# Reading a nanobody interface with a SnoaL-like protein

The surface this nanobody covers combines nonpolar side chains from helices and strands with loops bearing prolines and aromatic rings, and an acidic residue on one strand. It belongs to a bacterial SnoaL-like domain-containing protein.

Target sequence: MYTPDEVRSLVTRYIDMMCNNDIDGIMELYAEGAVSEDPVGGPAHEGKDAIRAFYAAVTPALHVELKGPVCVAANSCAFLLLARHNFEDHSSYLDATDVFTFNDEGKITHMQAFWNMADVREQP

Starting nanobody: QVQLVESGGGLVQAGGSLRLSCAASGRTAGDYAMGWFRQAQGKEREFVATIRPGNGRTYYTNSVKGRFTISRDDATNTVYLQMNSLKPEDTAIYYCAAGNTFPAETLFKRGEADYWGQGTQVTVSS

Structure prediction before any mutation:
């Protein structure tokens, strides 16, 4: 089990790996049999193969910025992020809150991202 | 648990117009980006257009820009494809699709979606 400061460091590394398309690094954070919901209410990604496919699909051309503190409690954390995806003639922006739940080995067993497609914004 | 039902396909002369409809149902259907794909005989299914809920942002494949318009009625969760200046090359089965990924447009351009309709045939005669 990680200390709160180790969890905060893990989240910082997660954000960096998302920005650098480091899928292998991201997947090392996950437990076998983990479940990812991105967003909550959409189809769940069950197991590391499905989660890897999701990240491989979304991380190209993605920039992610941590917005505010990483809040840690029990075996979990929550953090606000700003995601930006660049297209040829504009960018799309999304504010999301992610929640990680960890097992005793400090691996993510459940990831939940809270956001709604209707809240996606654009800027030329 | 999103269900998609297409309608509006048919036979039309080159230069003509046709409007496709896709009704989306399900508890969270309003949260999904919606789009149209098409599959001509002997070809892979290809992306045509997509529209996002909320701000209504749209994207089109280059071959239909200026001729096709995608639109959305949020009150009925219905998406339309207005197809003008139709060409024989537009002949295909048109599929409605829904996706709930950020950014959904990237996945649609790769031919990926969470839910698919059954398709409706559009035939453009010369």
């Amino acid at each position: 089990m990680y200390t709160p400061d180790e969890v905060r460091s893990l989240v910082t590394r997660y954000i960096d790996m998302m920005c650098n398309n480091d899928i292998d690094g991201i997947m090392e954070l996950y437990a076998e049999g983990a479940v990812s919901e991105d967003p909550v209410g959409g189809p769940a990604h069950e197991g590391k193969d499905a989660i890897r496919a999701f990240y491989a699909a979304v991380t190209p051309a993605l920039h992610v910025e941590l917005k505010g503190p990483v809040c840690v409690a029990a075996n979990s954390c929550a953090f606000l992020l700003l995601a930006r995806h660049n297209f040829e003639d504009h960018s799309s922006y999304l504010d999301a809150t992610d929640v990680f739940t960890f097992n005793d080995e400090g691996k993510i067993t459940h990831m939940q991202a809270f956001w709604n497609m209707a809240d996606v914004r654009e800027q030329p | 648990q999103v269900q998609l039902v297409e309608s509006g396909g048919g036979l039309v002369q080159a230069g003509g117009s046709l409007r496709l409809s896709c009704a989306a149902s399900g508890r969270t259907a309003g949260d999904y980006a919606m789009g149209w794909f098409r599959q001509a005989q002997g070809k892979e299914r290809e992306f045509v257009a997509t529209i996002r809920p909320g701000n209504g942002r749209t994207y089109y494949t280059n071959s239909v820009k200026g001729r096709f318009t995608i639109s959305r009625d949020d009150a009925t969760n219905t998406v339309y494809l207005q197809m003008n200046s139709l060409k024989p090359e537009d002949t295909a089965i048109y599929y409605c699709a829904a996706g709930n990924t950020f950014p959904a447009e990237t996945l649609f351009k790769r031919g990926e979606a969470d839910y698919w309709g059954q398709g409706t045939q559009v035939t453009v005669s010369s």

Every structure and binding effect here is inferred by computation, not observed in an experiment. Residues are numbered sequentially along each chain, not by an antibody scheme. Each variant is built from the best design so far and compared with it.

## 1. T28G

The binder's T28, in CDR1, grazes target G41. How would T28G change the interaction?

It likely wouldn't change predicted binding. Glycine makes no lasting contact, but there is little to lose. The starting design stays.

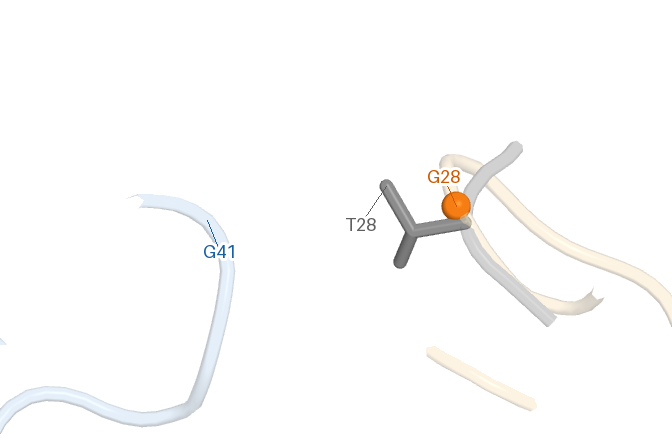
T28G near target G41, with the old side chain in gray, the new one in orange and target residues in blue. Here and below, any dashes link polar atoms that lie close in one sampled model; a bond that most other predictions lack is treated as absent in the text.

## 2. R110S

In CDR3, R110 rests against target A57. What does R110S do to complex formation?

Complex formation is predicted to be disfavoured. Serine loses steady contact, probably because it lacks arginine's reach to that helix. R110 stays.

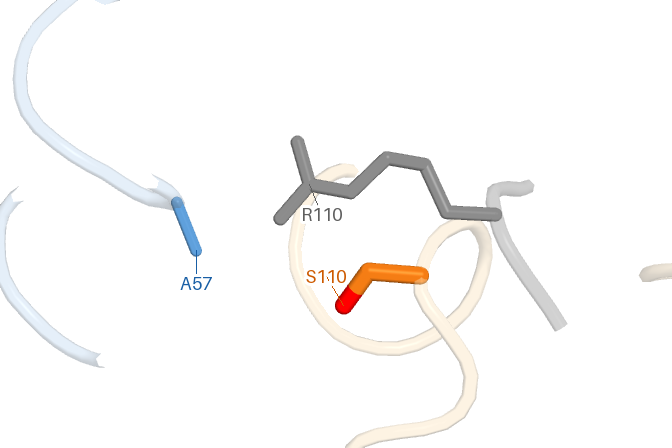
R110S beside target A57.

## 3. A33G

A33, in CDR1, lightly touches target M117. Does A33G reduce binding?

Yes, it is predicted to. Glycine still brushes M117, but binder R57 stops packing against target E122. The alanine methyl may help hold the binding loops in shape, and we keep it.

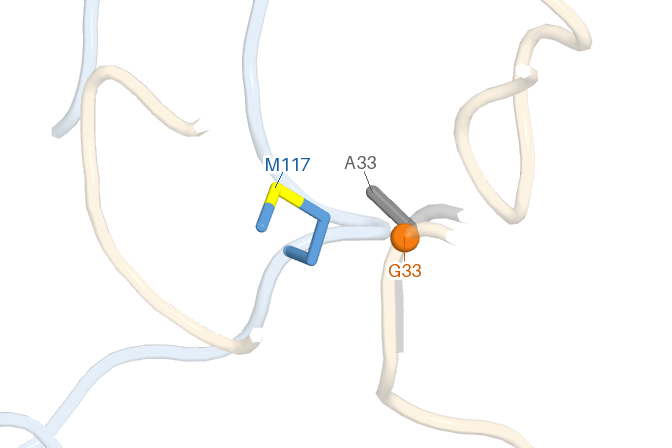
A33G beside target M117.

## 4. T101S/F108M/E112I

In CDR3, T101 skims target F54, V58, W115 and M117, while F108 and E112 have no stable contacts. Is T101S/F108M/E112I likely to harm binding?

No, it is predicted to help, and all three changes carry forward. S101 skims the same residues except V58, M108 remains out of contact, and I112 just reaches target A57. Binder P103 gains packing against target A61, and binder T106 against target H85. The loop may settle more snugly, though no single change can take the credit.

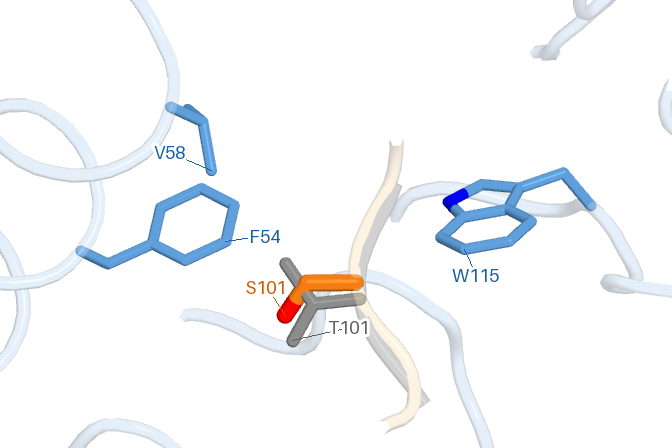
T101S among target F54, V58 and W115.

## 5. F102E/P103Y/A104W

CDR3's F102 nestles among target L62, A83, H85, S92, Y93, L94, W115 and V120. Next to it, P103 lies against target A61 and H85, and A104 against target M117. How would F102E/P103Y/A104W alter the interaction?

It would weaken it greatly, by prediction, and the variant is dropped. The binder can no longer be placed reliably, so its contacts are unknown. Burying a charge in a largely nonpolar pocket is a plausible cause, as is crowding by two large rings.

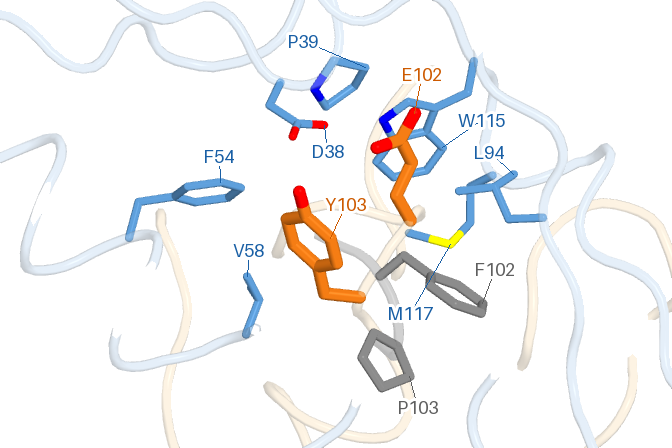
F102E/P103Y, laid onto the earlier design's pose, with target residues including F54, V58, L94, W115 and M117.

## 6. T28G

In the best design so far, CDR1's T28 hydrogen-bonds to the backbone of target G41. What should we expect of T28G for complex formation here?

Complex formation is predicted to be favoured, and G28 carries forward. Glycine has no steady contact, so the contacts do not explain the gain. The same change was neutral in the starting design, suggesting that its effect may depend on the rest of the binder.

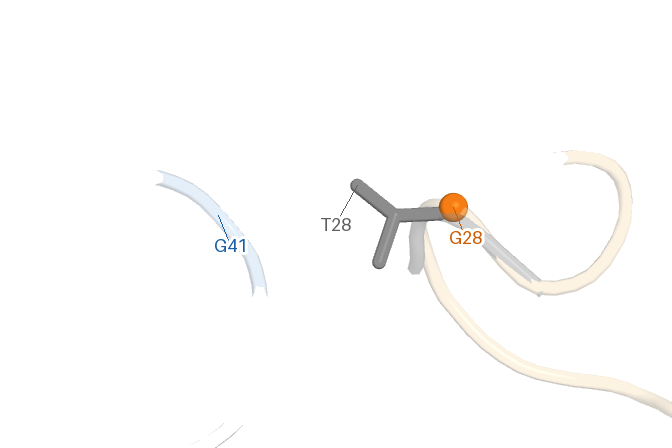
T28G near target G41.

## 7. G99L

G99, at the start of CDR3, makes glancing contact with target M117. Does G99L reduce binding?

No, predicted binding increases, and L99 is kept. Leucine touches M117 just as faintly, so direct contact offers no explanation. Replacing a flexible glycine might steady the base of the loop.

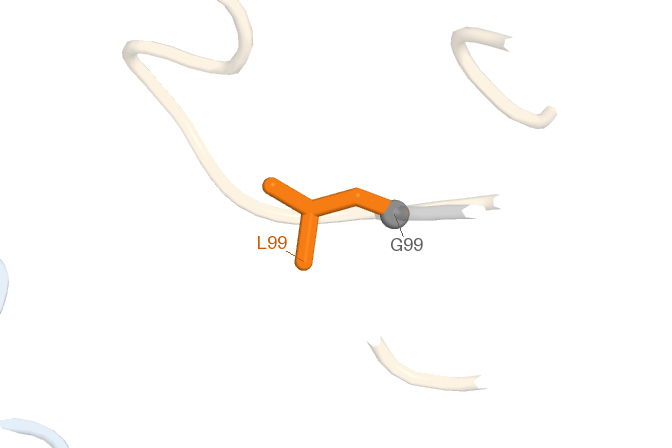
G99L, with no target residue close enough to be drawn.

## 8. G54D

In CDR2, G54 brushes target A118. Is G54D likely to be harmful?

Yes, harm to binding is predicted, so G54 stays. Aspartate packs against target M117 and A118, but binder R57 loses its packing with target E122, and binder Y59 its hydrogen bond to target H90. Binder E105 also ends up near the like-charged E122. A charged side chain on this nonpolar patch may shift the binder, at a cost to existing contacts.

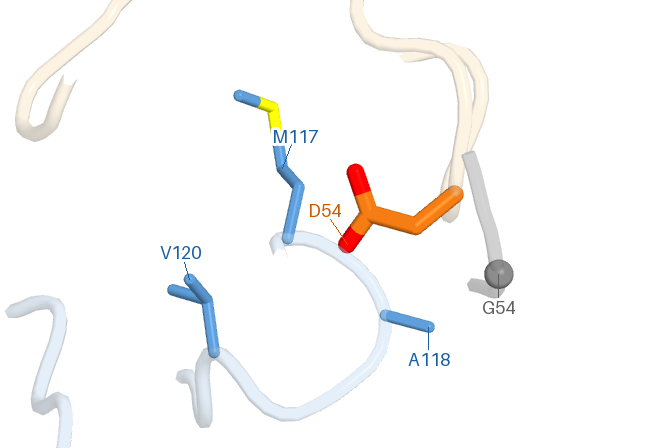
G54D beside target M117, A118 and V120.

## 9. Y32V/P103T/R110W

CDR1's Y32 lies against target P43. In CDR3, P103 packs against target A61, L62 and H85, and R110 now hydrogen-bonds to the backbone of target A57. How would Y32V/P103T/R110W affect the interaction?

It is predicted to weaken it sharply, and none of the changes is kept. V32 and W110 make no lasting contact, and T103 retains A61 and H85 but loses L62. Binder F102 picks up target R84, yet binder A33 and A104 lose their packing against target M117, and binder R52 against target V120. Losing R110 probably contributes, as in variant 2, but the blame cannot be divided.

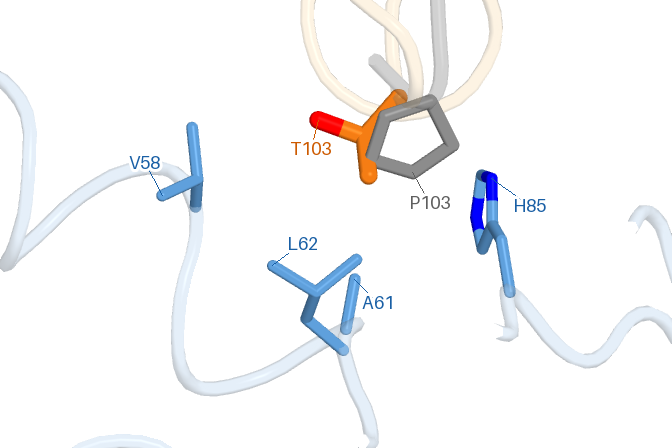
P103T among target V58, A61, L62 and H85.

## 10. Y32P/Y59G/L107V

Binder Y32 rests on target P43. CDR2's Y59 packs against target F87 and H90 and hydrogen-bonds to the latter, while CDR3's L107 meets target A57. What does Y32P/Y59G/L107V mean for complex formation?

Complex formation is predicted to suffer, and the variant is set aside. P32 only grazes target M117, G59 is out of contact, and binder E105 loses its packing against F87. V107 still packs against A57, now joined by binder I112. Removing two tyrosines from the target's loops is the likeliest cause, though neither is tested alone.

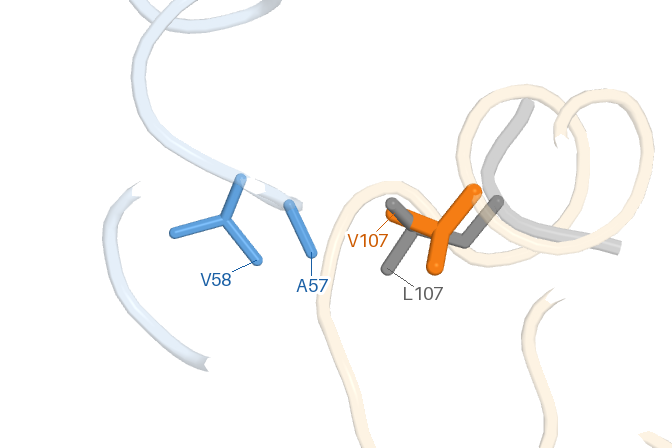
L107V beside target A57 and V58.

## 11. T106S

T106, in CDR3, both packs against target H85 and hydrogen-bonds to it. Does T106S reduce binding?

No, predicted binding holds. Serine keeps the packing without the hydrogen bond, suggesting that this bond adds little. With no gain, T106 stays.

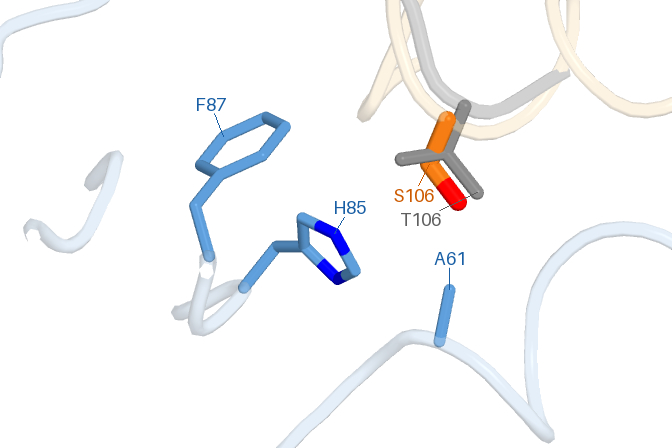
T106S near target A61, H85 and F87.

## 12. S101F

CDR3's S101 lightly touches target D38, F54, W115 and M117. Is S101F likely to harm binding?

Yes, it is predicted to be harmful, and S101 stays. The new ring packs against F54, but binder Y59 loses its packing with target F87 and its hydrogen bond to target H90. Binder L107 also stops packing against target A57. A space that accepts threonine or serine may fit phenylalanine only by displacing the binder.

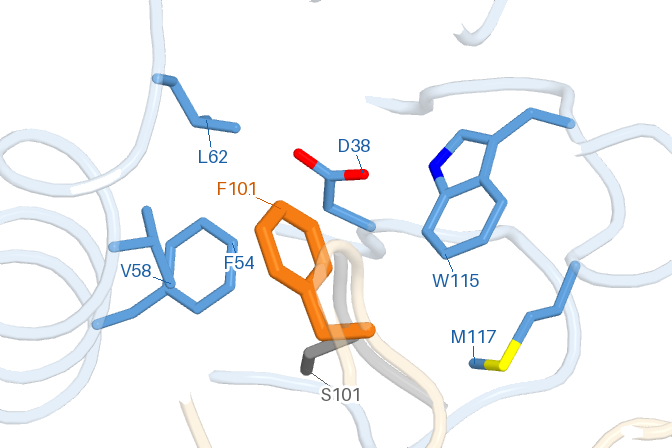
S101F among target D38, F54, V58, L62, W115 and M117.

## 13. D31Q/N100D/F102G

CDR1's D31 hydrogen-bonds to target N116. In CDR3, N100 rests on target P39, and F102 fills the pocket that includes target L62, L94 and W115. How would D31Q/N100D/F102G change the interaction?

It is expected to weaken it severely, and the variant is discarded. No trustworthy bound arrangement emerges. Glycine would leave the pocket empty, and both variants lacking F102 fare this way. That points to the ring as an anchor, although other changes accompany its loss each time.

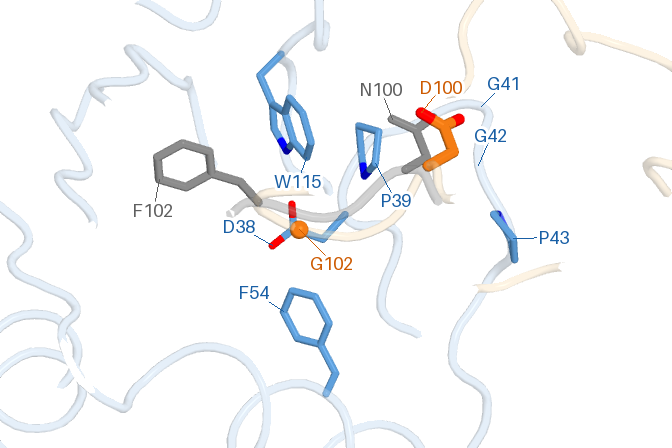
N100D/F102G with target residues including D38, P39, P43, F54 and W115.

## 14. D114N

Near the end of CDR3, D114 packs against target P43. What does D114N do to complex formation?

It is predicted to leave complex formation about the same. The similarly shaped asparagine keeps the contact, which seems not to need a charge. D114 is retained.

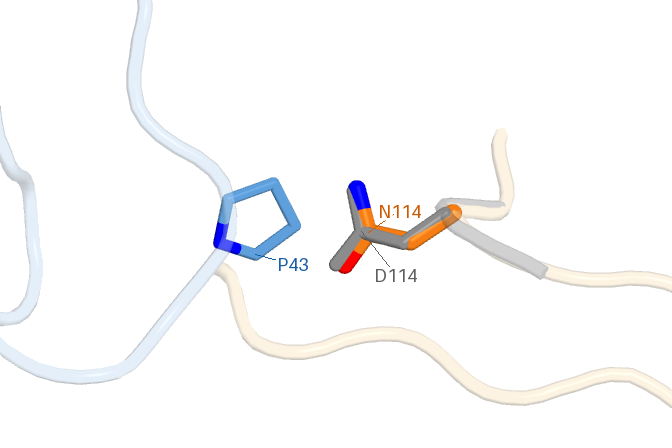
D114N beside target P43.

## 15. E105H

CDR3's E105 lies against target F87. Does E105H reduce binding?

No, binding is predicted to hold. Histidine also packs against F87, suggesting that the contact matters more than the charge. E105 remains.

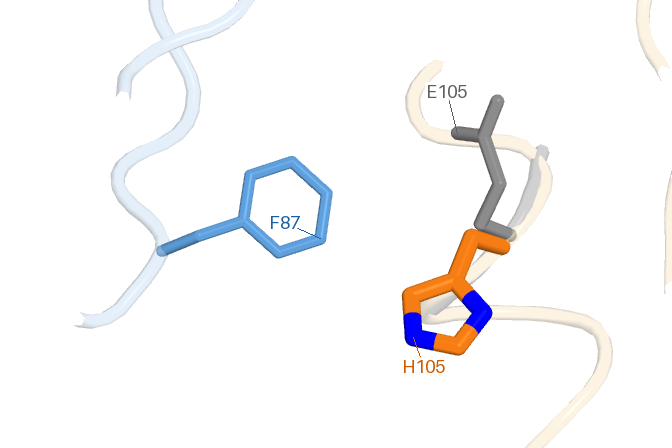
E105H beside target F87.

## What this target wants from a binder

The best design overall is variant 7, which carries T28G/G99L/T101S/F108M/E112I. It is predicted to bind far better than the start, with a confidently modelled interface.

Final nanobody: QVQLVESGGGLVQAGGSLRLSCAASGRGAGDYAMGWFRQAQGKEREFVATIRPGNGRTYYTNSVKGRFTISRDDATNTVYLQMNSLKPEDTAIYYCAALNSFPAETLMKRGIADYWGQGTQVTVSS

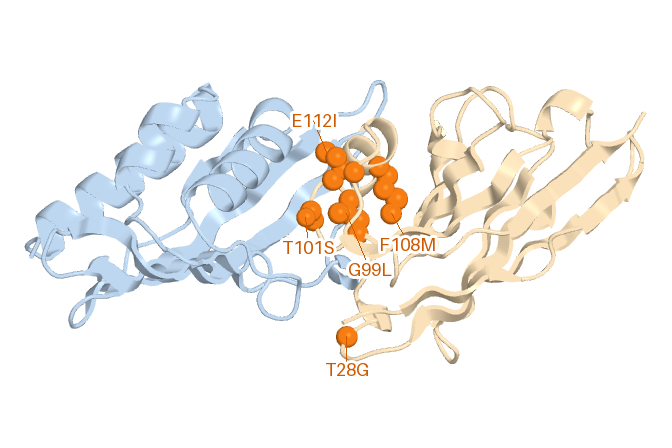
The final complex, with the target in pale blue, the binder in pale orange and side chains that differ from the start as orange spheres.

The predictions favour an aromatic anchor at binder position 102, filling the pocket around target L62, H85, L94 and W115. They favour keeping small residues at 101 and 104 and proline at 103 beside it, with the long R110 reaching target A57.

Around this centre, the favoured design lays binder Y32 on target P43 and binder Y59 on target F87 and H90. Binder R52 forms a salt bridge with target E122, supported by binder N55 and R57, although none of these three is varied. Leucine at binder position 99, alanine at 33 and, in the improved design, glycine at 28 are preferred despite little or no direct contact. Positions 105, 106 and 114 each tolerate the one alternative tried.

The predictions argue against giving up F102, shortening R110, trimming A33, or placing a bulky ring at 101 or an aspartate at 54. Those last two changes show that a new contact can come at the expense of several others.